Engineer: The binder covers a mostly helical surface of a DUF6455 family protein from Sulfitobacter sediminilitoris, where aromatic and aliphatic side chains lie among charged ones.

The target is: MGPSMSEDWIRRFDERMALWRSMRSVTGAELAYGRHSKDVQEDIRKGIITCHECSATRACRLWLADAAQGTPPPFFCPNRERFIRLSEMASVH

The starting nanobody is: QVQLQESGGGLVQAGGSLRLSCAASGSDFFIIKTDWDRQAPGKQRELVATITSSGSTKYADSVKGRFTISRDNAKNTVYLQMNSLKPEDTAVYYCNALVIDLSGSRENYWGQGTQVTVSS

Predicted complex (target, then binder):
């Protein structure tokens, strides 16, 4: 069995990934399931890490509760520019 | 569809050093935590060292000051530098990676293990 730091760390990680997925959905930044270039994969990886380390999660939950689909990402979000980039990629396809 | 390959194990005299490697391959994956575990015959598997995607590390008390975990992102490889080895470090060493896909779903992957034997 791994140590207890694994359980707490994993729980926190799962909570942050729920916010990551919700923000991608609301902002239109979901890319199709499948292969992506290495640059896109790296951009997504950085986005996931940024959400995992984010200190604005309370503001994020409140914003998500009221945001309509297609809403641009909020100014407090450290992934704001990334969600804009990803949503532009999704609309071209 | 992540594959982990450990290497670097072997036989070494007490006081010696080894560097273990855990190389990851596959497509559309991100490693966010890598652990080195070890299991000696007749003993429970124990965590030796952890490194996260943010660079945070943790070590078992029995190896602090002697072992160093590190990562080379360009090579998708995590290392365990083992110095001042003791006979009680003799074990099979496993790497374990917590991997996420592009959707953020997670899965653990294990390597096959590499034997480290420290003789007195």

Analyst: Every structure and outcome here is a computed prediction, and nothing is measured. Each design modifies the parent sequence, the best so far.

Engineer: Would lysine in place of Thr50, with proline in place of Gly104, hurt the binder's grip?

Analyst: Yes, predicted binding weakens, and the pose becomes uncertain. Thr50 in CDR2 has no steady contact, while Gly104 in CDR3 makes a backbone hydrogen bond to target Arg21. Proline may distort that backbone, but neither substitution is isolated.

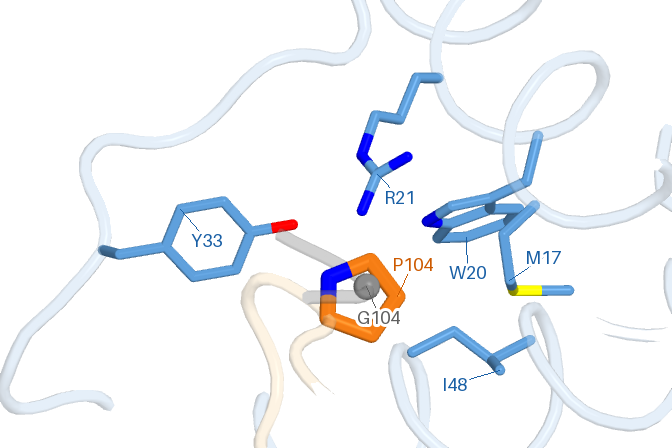
Proline (orange) in place of Gly104 (gray), with target residues including Trp20 and Arg21 in blue. Only one of the repeated predictions is pictured each time, with dashes for its possible hydrogen bonds; the description keeps to bonds found in a majority of the models.

Engineer: What's the verdict on aspartate in place of Ser105?

Analyst: Neutral, with predicted binding about unchanged, so the parent sequence stays. This CDR3 serine only grazes target Arg21, and aspartate finds no lasting contact despite its complementary charge.

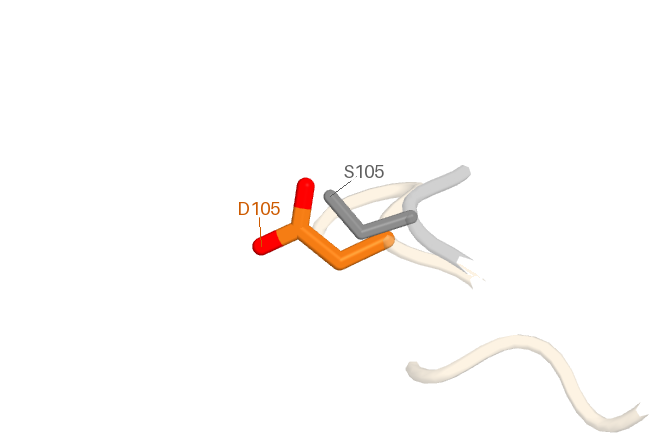
Aspartate in place of Ser105, with no target residue close enough to draw.

Engineer: What do tyrosine in place of Phe30 and threonine in place of Ser53 do to affinity?

Analyst: They reduce predicted affinity. Phe30 in CDR1 rests against target Gln41 and Arg45, and Ser53 in CDR2 against target Ile49. Either larger side chain might crowd its site, but no reliable pose shows which.

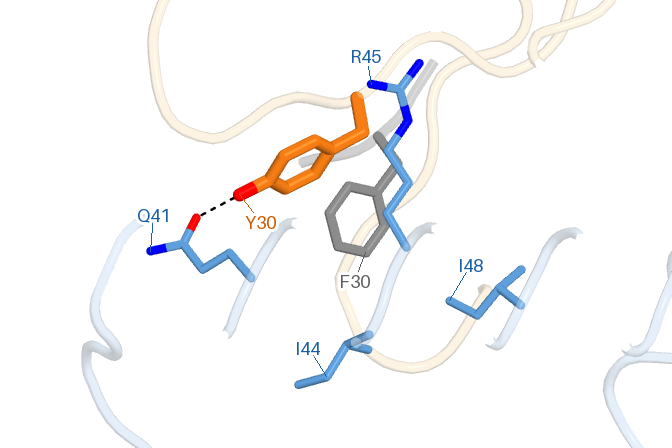
Tyrosine in place of Phe30, near target Gln41, Ile44, Arg45 and Ile48.

Engineer: Does tyrosine in place of Thr52 weaken or strengthen the association?

Analyst: Neither, by prediction, so it is not kept. Both side chains at this CDR2 position lean on target Trp9, and the ring finds no new partner.

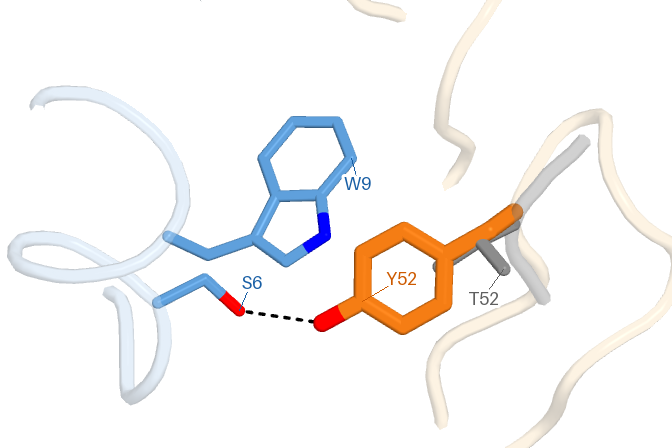
Tyrosine in place of Thr52, near target Ser6 and Trp9.

Engineer: Would tyrosine in place of Ile100, with lysine in place of Arg106, disrupt binding?

Analyst: Yes, modelled binding suffers, and the new contacts are unclear. In CDR3, Ile100 meets target Phe13 and Ile48, while Arg106 lies along target Ile10, Phe13 and Asp14, forming a salt bridge with the last. Tyrosine may be too bulky, or lysine may miss arginine's broad, flat end.

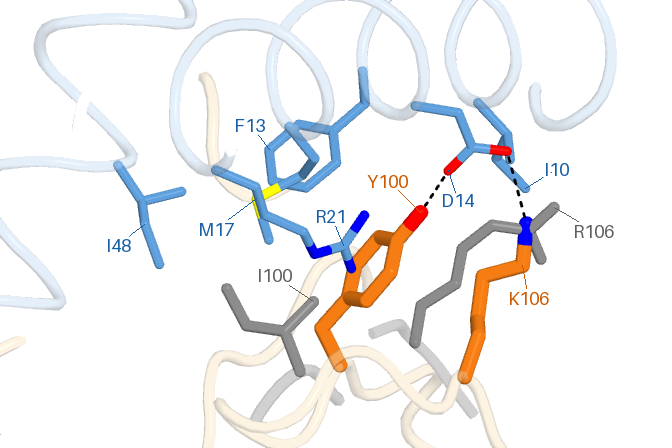
Tyrosine in place of Ile100 and lysine in place of Arg106, near target Phe13, Asp14 and Ile48.

Engineer: Would methionine in place of Lys33 and glutamate in place of Leu98 loosen the grip?

Analyst: Yes, binding is expected to weaken, with no dependable pose. Lys33 in CDR1 and Leu98 in CDR3 both touch target Trp9. Burying a negative charge beside that ring could be costly, though losing lysine may also matter.

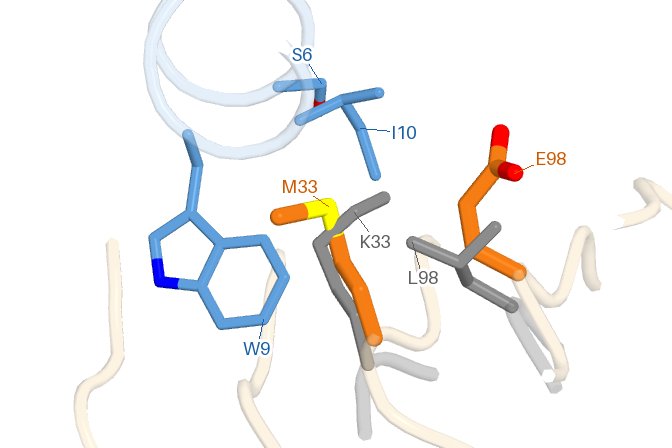
Methionine in place of Lys33 and glutamate in place of Leu98, near target Ser6, Trp9 and Ile10.

Engineer: What's the verdict on leucine in place of Gly104?

Analyst: Unfavourable, with weaker predicted binding and no clear placement. The proline design also loses ground, which suggests that glycine's small size or flexibility lets the backbone reach target Arg21.

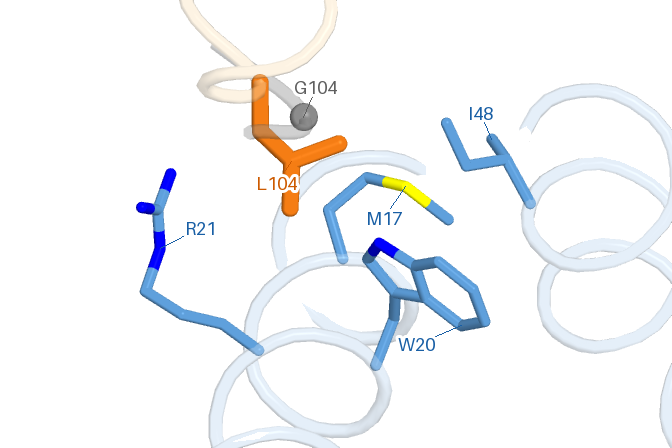
Leucine in place of Gly104, near target Met17, Trp20 and Arg21.

Engineer: What does tryptophan in place of Thr52 do to affinity?

Analyst: It reduces computed affinity and leaves the pose in doubt. Threonine and tyrosine both fit against target Trp9, so the double ring may exceed the available room.

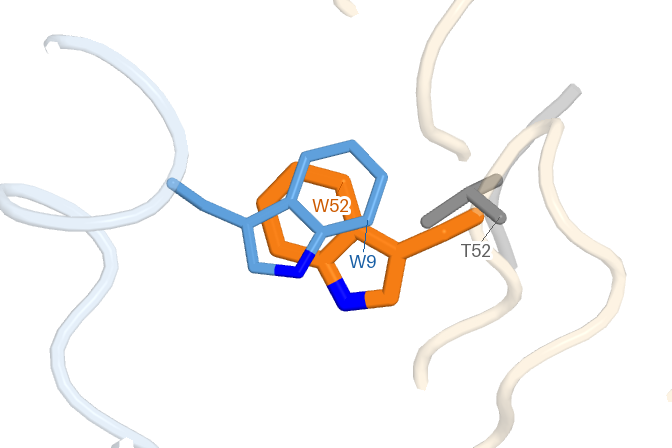
Tryptophan in place of Thr52, beside target Trp9.

Engineer: Does phenylalanine in place of Leu102 weaken or strengthen the association?

Analyst: It strengthens the predicted association and enters the parent sequence. This CDR3 residue still nestles against target His36, Gln41 and Ile44 and keeps its backbone hydrogen bond to target Arg24. It adds one to target Trp20, while binder Ser103 settles against target Arg21. The larger ring may seat the loop better.

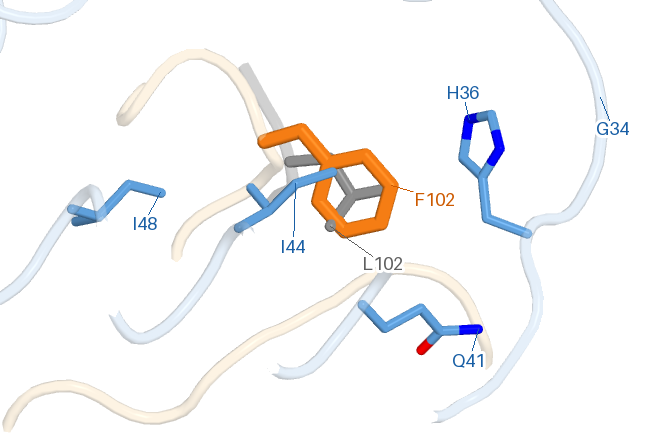
Phenylalanine in place of Leu102, near target His36, Gln41 and Ile44.

Engineer: Would tryptophan in place of Ser105 disrupt binding?

Analyst: No, modelled binding looks undisturbed. Tryptophan lies against target Arg21, which serine only brushes, but brings no clear gain, so the parent sequence stays.

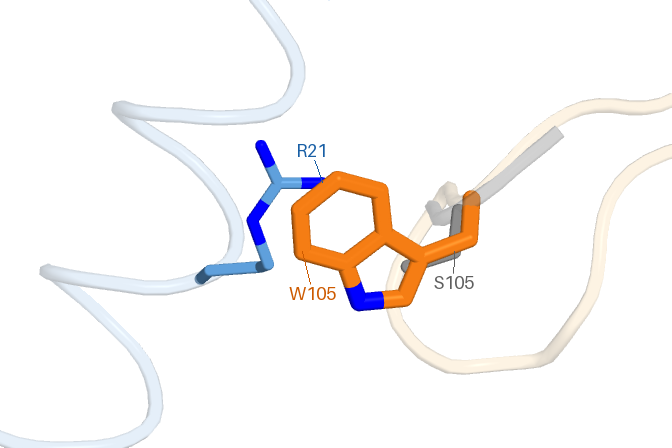
Tryptophan in place of Ser105, beside target Arg21.

Engineer: Would arginine in place of Phe30 and leucine in place of Lys58 hurt the grip?

Analyst: Yes, predicted binding weakens greatly, with no trustworthy pose. Phe30 by now contacts target Gln41, Ile44, Arg45 and Ile48, and Lys58 in CDR2 touches target Met5. A positive charge among isoleucines and beside another arginine is a plausible cause, though leucine could contribute.

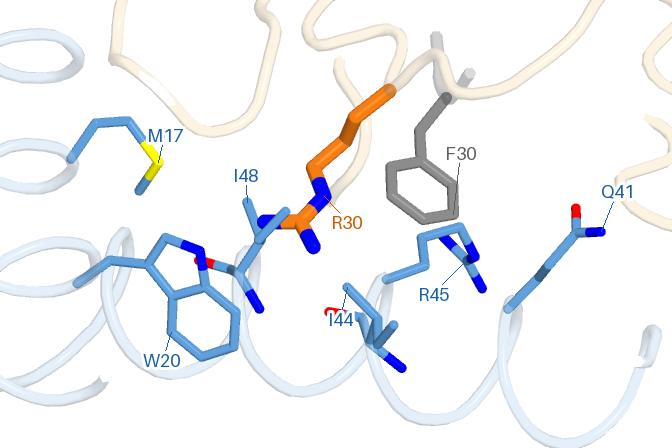
Arginine in place of Phe30, overlaid on the parent's pose near target Ile44, Arg45 and Ile48.

Engineer: What's the verdict on histidine in place of Phe102 with alanine in place of Ser103?

Analyst: Very unfavourable, with far weaker predicted binding and unresolved contacts. Smaller, more polar histidine may fit poorly against target His36, Gln41 and Ile44, or alanine may unsettle the loop's contact with target Arg21. Their effects cannot be separated.

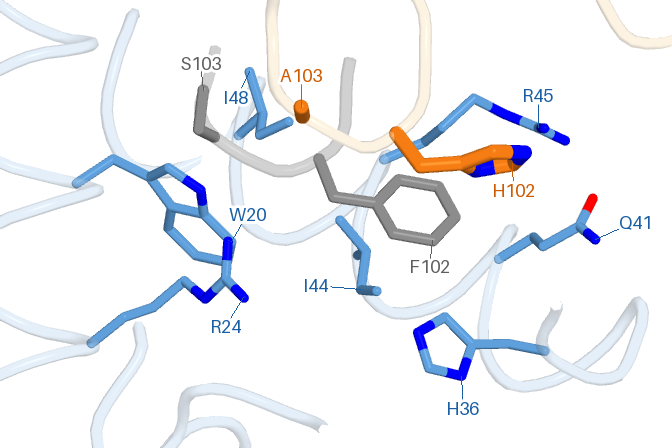
Histidine in place of Phe102 and alanine in place of Ser103, near target Trp20, Arg24 and His36.

Engineer: What does aspartate in place of Ser103 do to affinity?

Analyst: It raises predicted affinity and is carried forward. Aspartate keeps the backbone hydrogen bond and packing with target Arg21 and adds a salt bridge to target Arg24. That charge pairing probably outweighs binder Phe30 losing touch with target Gln41.

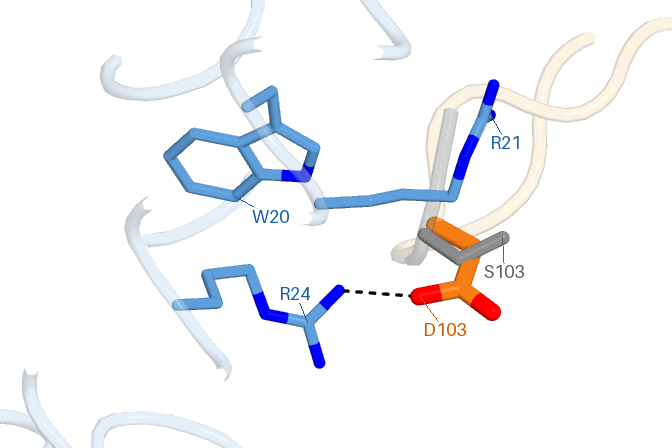
Aspartate in place of Ser103, near target Trp20, Arg21 and Arg24.

Engineer: Do valine in place of Ile100 and tryptophan in place of Ser105 weaken or strengthen the association?

Analyst: They strengthen it in the model, and both join the parent sequence. The shorter valine keeps target Phe13 but loses target Ile48, while tryptophan covers target Arg21. Tryptophan alone is neutral in an earlier parent, so the gain might reflect valine, the pairing or neighbouring binder Asp103.

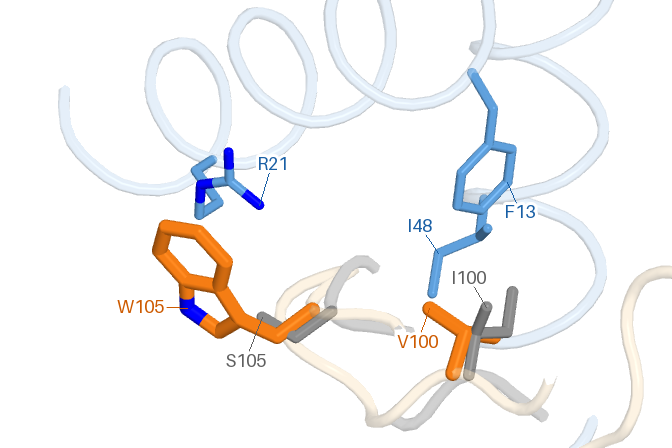
Valine in place of Ile100 and tryptophan in place of Ser105, near target Phe13, Arg21 and Ile48.

Engineer: Would leucine in place of Ile32, with serine in place of Asp103, disrupt binding?

Analyst: Yes, computed binding weakens. Leucine preserves this CDR1 position's contacts with target Trp9 and Phe13, but serine trades the salt bridge to target Arg24 for a hydrogen bond. Binder Lys33 and Thr52 also lose target Trp9, and binder Ser53 loses target Ile49. Aspartate's earlier gain implicates the lost charge, without clearing leucine.

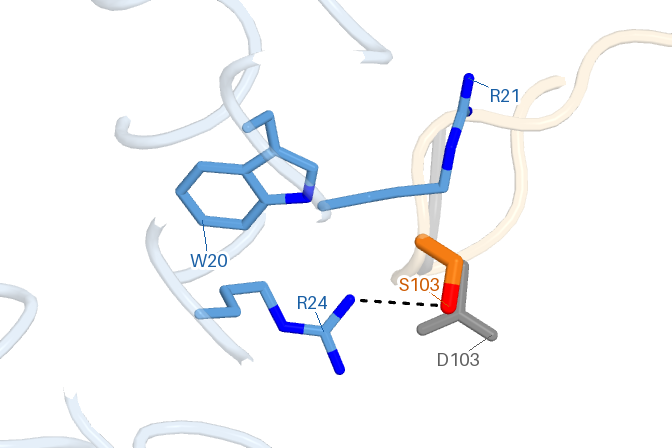
Serine in place of Asp103, near target Trp20, Arg21 and Arg24.

Engineer: Would asparagine in place of Lys58 hurt the grip?

Analyst: No, predicted binding holds steady, and the parent sequence stays. Lysine has no stable contact by now, and asparagine only skims target Met1.

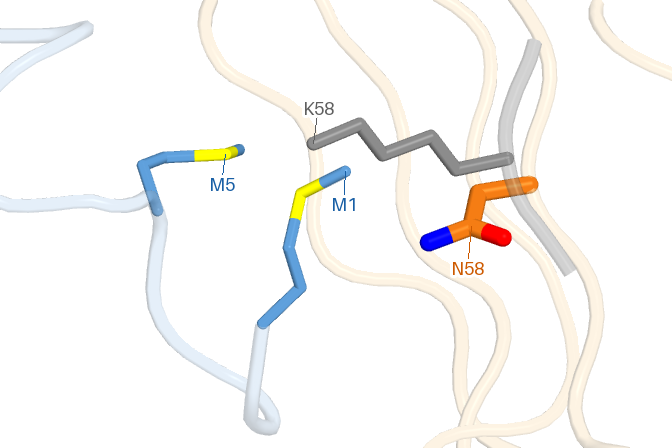
Asparagine in place of Lys58, near target Met1 and Met5.

Engineer: What's the verdict on arginine in place of Lys33 with tyrosine in place of Phe102?

Analyst: Favourable: predicted binding improves, and both are kept. Arginine still touches target Trp9, and tyrosine retains phenylalanine's contacts. Binder Phe29 gains a backbone hydrogen bond to target Arg45, while binder Ser53 leaves target Ile49. A small shift in seating may help, but the contacts single out neither substitution.

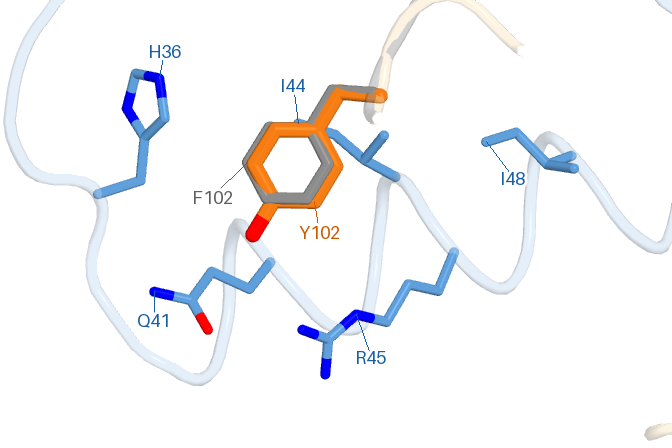
Tyrosine in place of Phe102, near target His36, Gln41 and Ile44.

Engineer: Which design is best overall?

Analyst: That one, carrying Arg33, Val100, Tyr102, Asp103 and Trp105, with far better predicted binding than the start.

Its sequence is: QVQLQESGGGLVQAGGSLRLSCAASGSDFFIIRTDWDRQAPGKQRELVATITSSGSTKYADSVKGRFTISRDNAKNTVYLQMNSLKPEDTAVYYCNALVVDYDGWRENYWGQGTQVTVSS

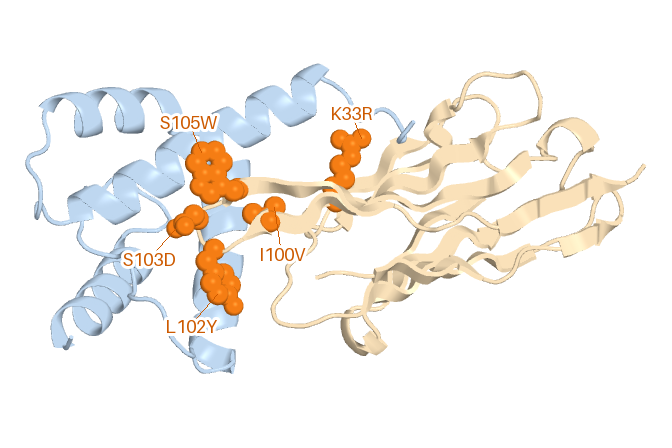
The final complex, with the target pale blue, the binder pale orange and substituted side chains as orange spheres.

Engineer: What does this target want from a binder?

Analyst: The predictions favour an interface led by CDR3: a compact aliphatic side chain at 100 against target Phe13, phenylalanine or tyrosine at 102 against target His36, Gln41 and Ile44, and aspartate at 103 facing target Arg24. They favour keeping Gly104, and Arg106 paired with target Asp14, while tryptophan fits at 105. Binder Phe30 covers the target's isoleucine patch, and binder Ile32, Arg33 and Leu98 surround target Trp9.

They disfavour leucine at binder position 104 and tryptophan at 52. Less certainly, because these come from paired substitutions, they warn against charge at 30 or 98, a large ring at 100, histidine at 102 and proline at 104.